The target is a DUF1659 domain-containing protein from Bacillota.

Target sequence: MAVTANVKSVGLKIVSNYGEENGKIVKKSKTYSDVKSDATNESIYNTYKLIKNMQEPIGESCTKTIAEELMDVA

Starting nanobody sequence: EVQLVESGGGLVQPGRSLTLSCAASGFTSGIEAMGWYRQAPGKQRELVAAIAGGATFYADSVKGRFTISRDNAKNSIYLQMNSLRPEDTALYYCAALSRYRGKDTTYWGQGTQVTVSS

All structures and binding effects described here were predicted by a model, not measured in experiments.

Once Leu97→Asn and Thr106→Val were made in the binder's CDR3, the predicted interaction with the target was strengthened. Leu97 had rested against target Asn46, Lys49 and Leu50. Asn97 kept the latter two and hydrogen-bonded to target Asn53, previously the partner of Thr106, while Val106 stayed against target Asn53 and Met54. Nearby, binder Glu32 traded a hydrogen bond with target Asn46 for a salt bridge with Lys49, and binder Tyr37 lost its hydrogen bonds to the target backbone. Polar and nonpolar groups may have been better matched overall, though neither mutation could be credited alone. Both entered the parent sequence, the best design so far.

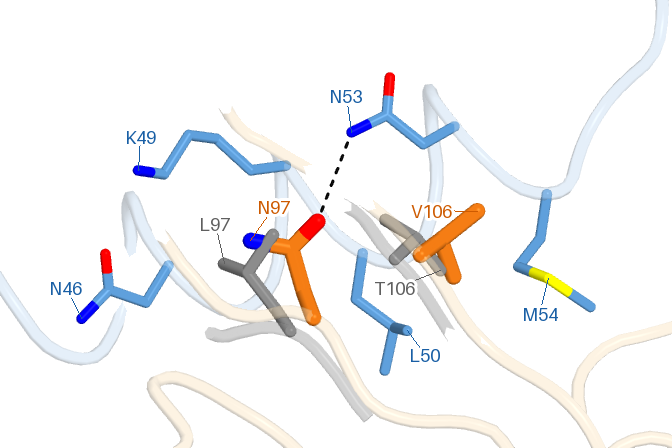
Leu97→Asn and Thr106→Val beside target Asn46, Lys49, Leu50, Asn53 and Met54, with old side chains gray, new ones orange and target residues blue. The close-ups each come from a single predicted structure, whose polar contacts are dashed; the text counts only contacts that most of the models share.

When Glu32→Leu, Met34→Ile, Ala52→Leu and Asn97→Phe were modelled together, they came out far behind the parent sequence. The binder could not be placed reliably, so its new contacts were unknown. Leu32 and Phe97 could not have kept the polar links to target Lys49 and Asn53, and Leu52 may have crowded target Ser43.

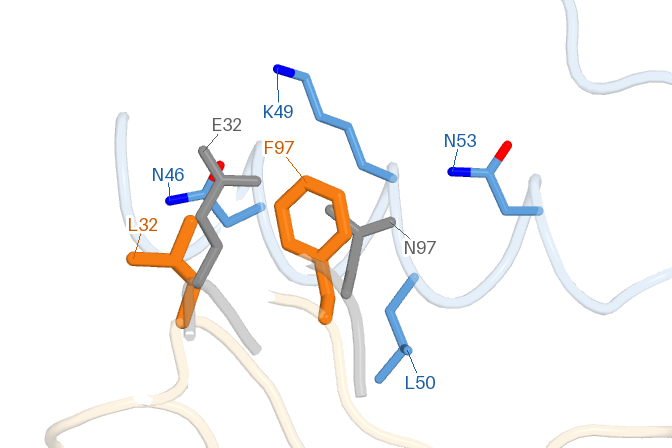
Asn97→Phe and Glu32→Leu with target Asn46, Lys49, Leu50 and Asn53.

With Phe57→Arg in CDR2, binding was expected to be much poorer. The phenylalanine had occupied a largely nonpolar patch formed by target Leu12, Val35, Ile44 and Thr47, and the variant gave no convincing complex. Burying a charge there probably cost too much.

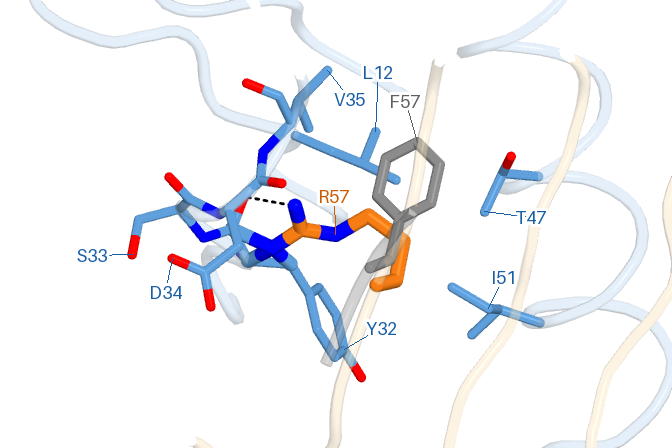
Phe57→Arg among target Leu12, Tyr32, Val35, Thr47 and Ile51.

By the model's reckoning, the variant with Glu32→Asn and Gly53→Asp was a far weaker binder than the parent sequence. In CDR1, Asn32 still met target Asn46 but lacked the charge to pair with Lys49, and binder Asn97 also lost touch with that lysine. Asp53, like the glycine, only grazed target Ser43. The missing salt bridge plausibly contributed, as might an unpartnered charge in CDR2.

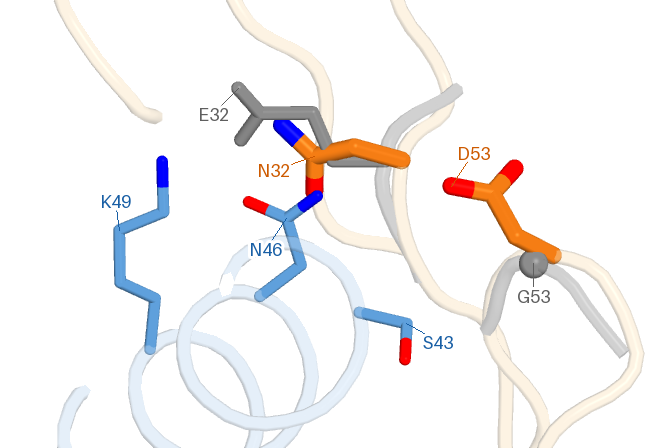
Glu32→Asn and Gly53→Asp near target Ser43, Asn46 and Lys49.

Gly53→Leu, Tyr58→Gln, Ala95→Arg and Asp104→Ile together made predicted binding much weaker. No dependable structure emerged to separate their effects. In the parent sequence, Ala95 sat against target Met54, where a long, charged arginine would probably fit badly, and Asp104 formed a salt bridge with target Lys49 that isoleucine could not supply.

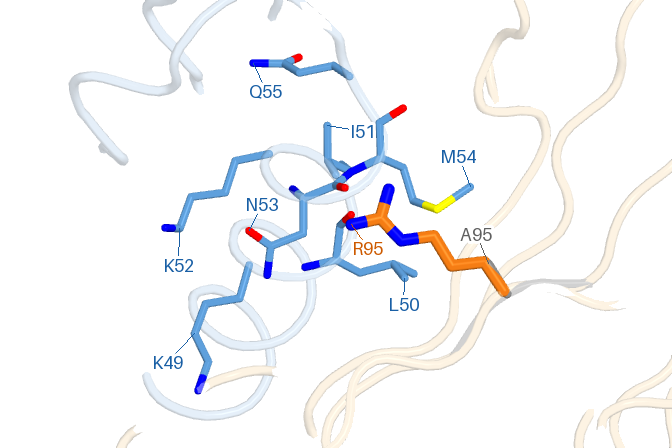
Ala95→Arg, laid onto the earlier design's pose, with target residues Lys49 through Gln55.

The binder bearing Asp104→Pro was predicted to stick to the target less well than the parent sequence. The CDR3 aspartate had both leaned on target Lys49 and paired with its charge, whereas proline made no lasting contact. Binder Asn97 also left target Lys49 and Asn53 for the backbone of Asn46, so the loop may have been disturbed as well.

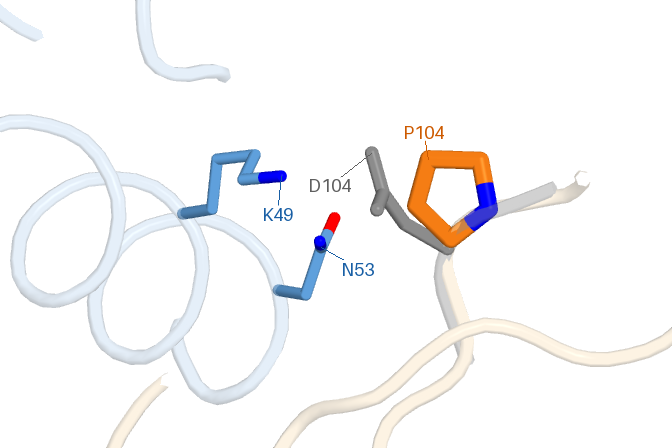
Asp104→Pro beside target Lys49 and Asn53.

Once Glu32→Leu and Thr56→Ile were made, the modelled interaction was severely undermined. Leu32 stayed against target Asn46 without the salt bridge to Lys49, and binder Asn97 again lost its hydrogen bond to target Asn53. Ile56 in CDR2 merely brushed target Asp34 and Val35, leaving the lost polar links as the likelier cause.

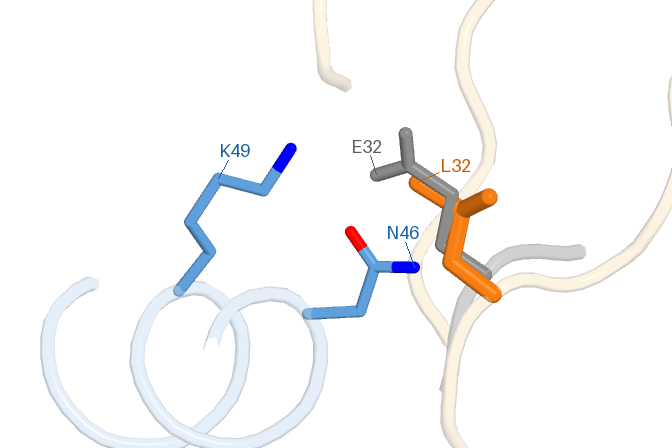
Glu32→Leu with target Asn46 and Lys49.

When Ala55→Leu was tested, it came out far behind the parent sequence in predicted binding. This CDR2 alanine had hardly reached target Ala39 and Ser43, while leucine pressed against both, plus Val35 and Ile44. However, binder Phe57 lost contact with target Ile44, and framework Arg45 and Lys63 lost hydrogen bonds to target Met54 and Ser33, respectively. Leucine may have gained its local contacts by unsettling the wider interface.

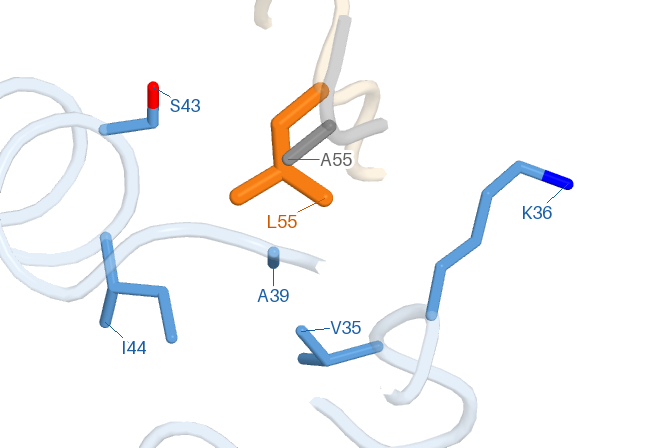
Ala55→Leu among target Val35, Lys36, Ala39, Ser43 and Ile44.

With Ala33→Val, Ala55→His, Ala96→Leu and Arg99→Tyr, binding was expected to be comparable, and the parent sequence was retained. Val33 kept alanine's contacts with target Asn46 and Leu50, and Leu96 remained peripheral. Tyr99 removed a positive charge near target Lys49 but scarcely touched it. His55 lay against target Asp38, Ala39 and Ser43, a different placement from leucine's that was perhaps easier to accommodate. Gains and losses could also have cancelled.

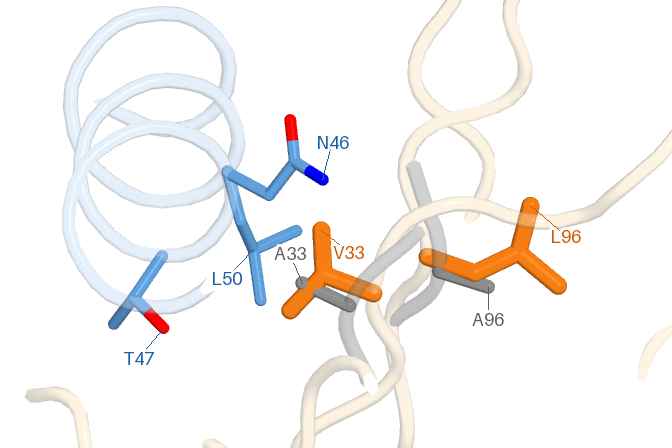
Ala33→Val and Ala96→Leu near target Asn46, Thr47 and Leu50.

The model judged the Ala33→Asn variant a much weaker binder than the parent sequence. Alanine had nestled against target Asn46 and Leu50, and with asparagine no trustworthy binding arrangement was found. Since valine had been tolerated in the previous step's combination, polarity or shape seemed a likelier problem at this CDR1 position than size alone.

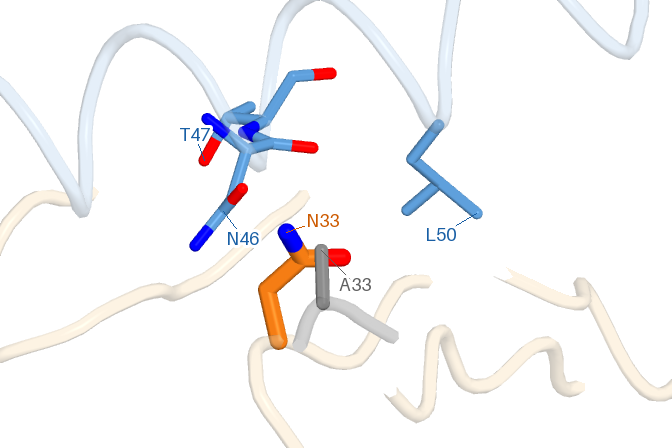
Ala33→Asn with target Asn46, Thr47 and Leu50.

Glu32→Asn and Ser98→Asp made computed binding weaker. Asn32 retained contact with target Asn46 but lost the salt bridge, and binder Asn97 let go of target Lys49 and Asn53. Neither serine nor aspartate at binder position 98 engaged the target consistently, so an acid there apparently could not stand in for Glu32.

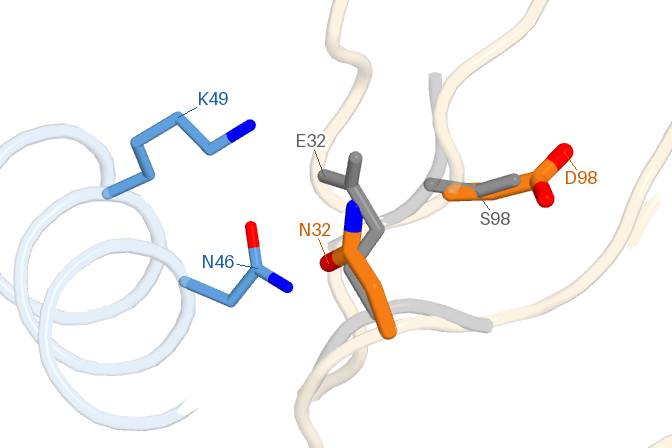
Glu32→Asn and Ser98→Asp with target Asn46 and Lys49.

The binder bearing Phe57→Ile was predicted to hold the target better than the parent sequence. Isoleucine kept the contacts with target Leu12 and Thr47, gave up Val35 and Ile44, and reached target Tyr32. Meanwhile, binder Ala52 settled against target Asn46, and binder Ala55 against target Ser43 and Ile44. A smaller hydrophobic side chain may have let CDR2 sit closer to the target helix. This mutation was carried forward.

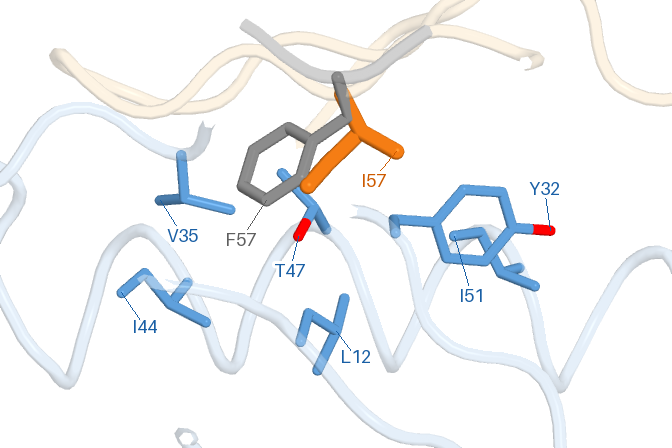
Phe57→Ile among target Leu12, Tyr32, Val35, Ile44, Thr47 and Ile51.

Once Asn97→Tyr was introduced into this new parent sequence, the predicted interaction was weakened. The ring lay against target Lys49 and Leu50, but the hydrogen bond to Asn53 disappeared. Binder Glu32 also lost its salt bridge to the lysine, and binder Asp104 no longer rested against it, suggesting that the bulky ring intruded on this polar cluster.

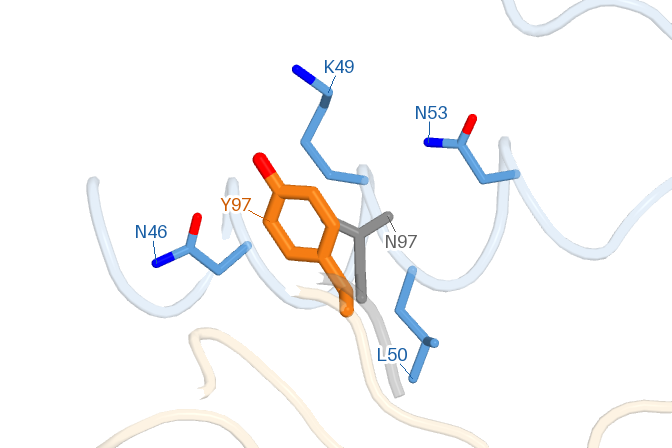
Asn97→Tyr beside target Asn46, Lys49, Leu50 and Asn53.

When Asp104→Pro was modelled again, now alongside Ile57, it came out behind the parent sequence. Both the packing and the salt bridge with target Lys49 vanished, this time without changes elsewhere. That supported a direct role for the aspartate, although proline's backbone constraint could still have contributed.

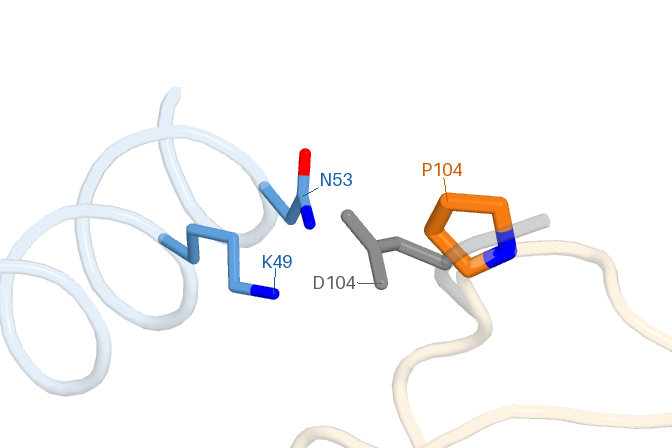
Asp104→Pro with target Lys49 and Asn53.

With Gly53→Asn, Gly54→Thr, Thr56→Ile and Ala96→Val, binding was expected to be better. Gly54 in CDR2 had only skimmed the target, whereas Thr54 hydrogen-bonded to the backbone of target Thr40 and engaged target Ser43 through both its hydroxyl and its own backbone. Asn53 and Val96 remained marginal to target Ser43 and Leu50, respectively, and Ile56 had no stable contact. Thr54 offered the most visible explanation, but this step did not isolate it. All four mutations joined the parent sequence.

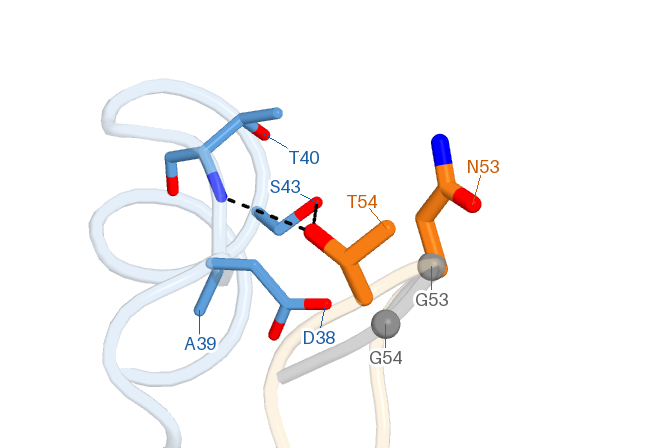
Gly54→Thr and Gly53→Asn near target Asp38, Ala39, Thr40 and Ser43.

By the model's estimate, the Thr54→Tyr variant was a weaker binder than the parent sequence. The hydrogen bonds to target Thr40 and Ser43 gave way to glancing contacts with target Lys36, Asp38, Ala39 and Ser43. This single mutation supported threonine's contribution, probably because its hydroxyl sat close to the backbone, while tyrosine's extended too far.

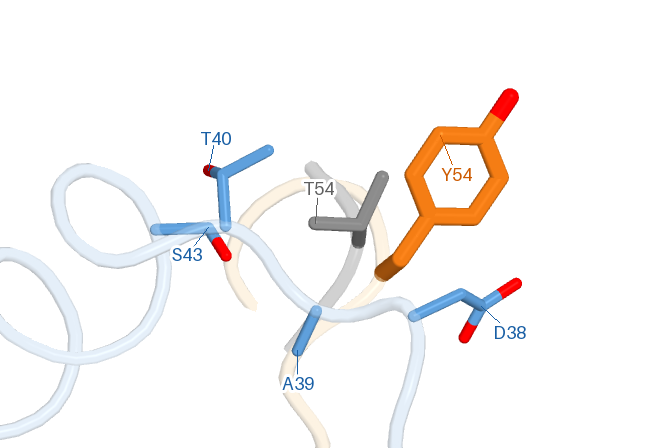
Thr54→Tyr near target Asp38, Ala39, Thr40 and Ser43.

Ala33→Val, Gly35→Ser, Ile57→Leu and Val106→Asp together made predicted binding far weaker. The complex was too uncertain for new contacts to be read. Asp106 was a reasonable suspect, since it put a charge where valine had touched target Asn53 and Met54. Still, Ser35 near target Leu50 or the altered branching of Leu57 could also have mattered.

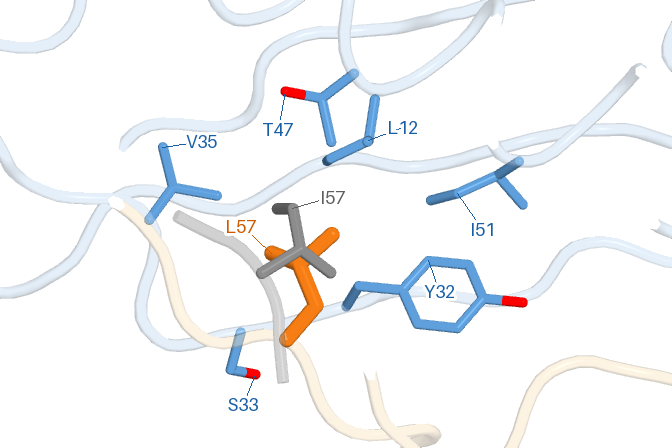
Ile57→Leu among target Leu12, Tyr32, Val35, Thr47 and Ile51.

The binder bearing Val96→Leu was predicted to stick about as well as the parent sequence, and the mutation was not kept. Either CDR3 side chain made only faint contact with target Leu50, which probably explained the tolerance. Binder Trp108 lost contact with target Met54 at no evident cost.

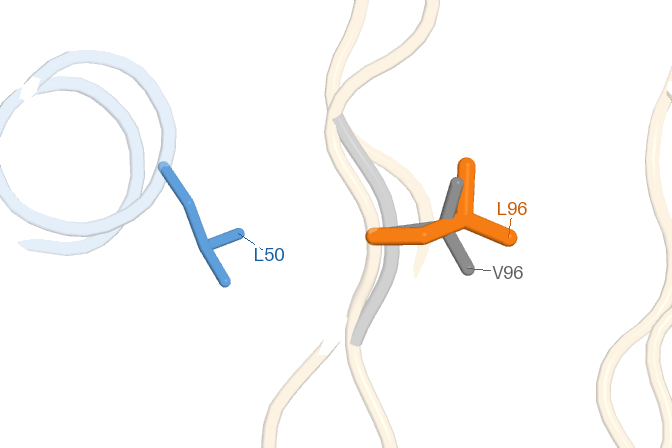
Val96→Leu beside target Leu50.

The best design overall carried Gly53→Asn, Gly54→Thr, Thr56→Ile, Phe57→Ile, Ala96→Val, Leu97→Asn and Thr106→Val. It was predicted to bind far better than the starting nanobody, with a confidently modelled interface.

Final sequence: EVQLVESGGGLVQPGRSLTLSCAASGFTSGIEAMGWYRQAPGKQRELVAAIANTAIIYADSVKGRFTISRDNAKNSIYLQMNSLRPEDTALYYCAVNSRYRGKDTVYWGQGTQVTVSS

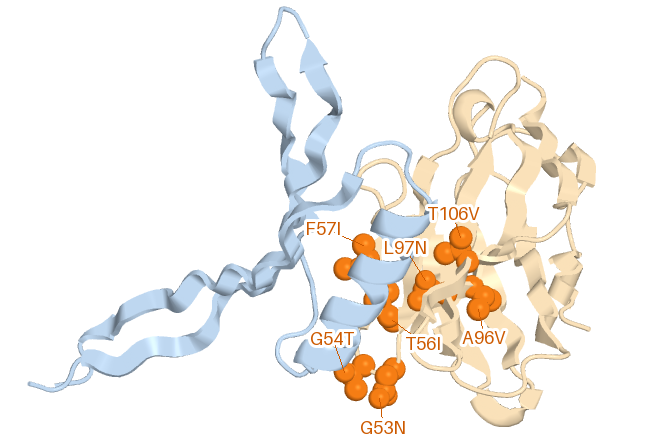
The whole final complex, with the target pale blue, the binder pale orange and side chains that differ from the start as orange spheres.

For this target, the predictions favored compact side chains against its helix, flanked by well-placed polar groups. In CDR2, that meant a moderately sized hydrophobe, Ile57, against target Leu12, Tyr32 and Thr47, and a short hydrogen-bonding residue, Thr54, beside target Thr40 and Ser43. Further along, they favored acids at binder positions 32 and 104 around target Lys49, although Glu32 was never mutated alone. A small nonpolar residue suited binder position 33, and Asn97 with Val106 suited target Asn53 and its neighbors. Target Met54 was surrounded by binder Tyr37, Arg45, Ala95, Val106 and Trp108, while framework Asp60 and Lys63 paired with target Lys30 and Asp34, though these framework contacts went untested.

The predictions argued most directly against arginine at binder position 57, asparagine at 33, leucine at 55, tyrosine at 54 or 97, and proline at 104. Charges at binder positions 95 and 106 also looked risky, but were tried only in combinations. Overall, the model preferred a close fit that preserved the polar links to target Ser43, Lys49 and Asn53 over extra bulk that displaced them.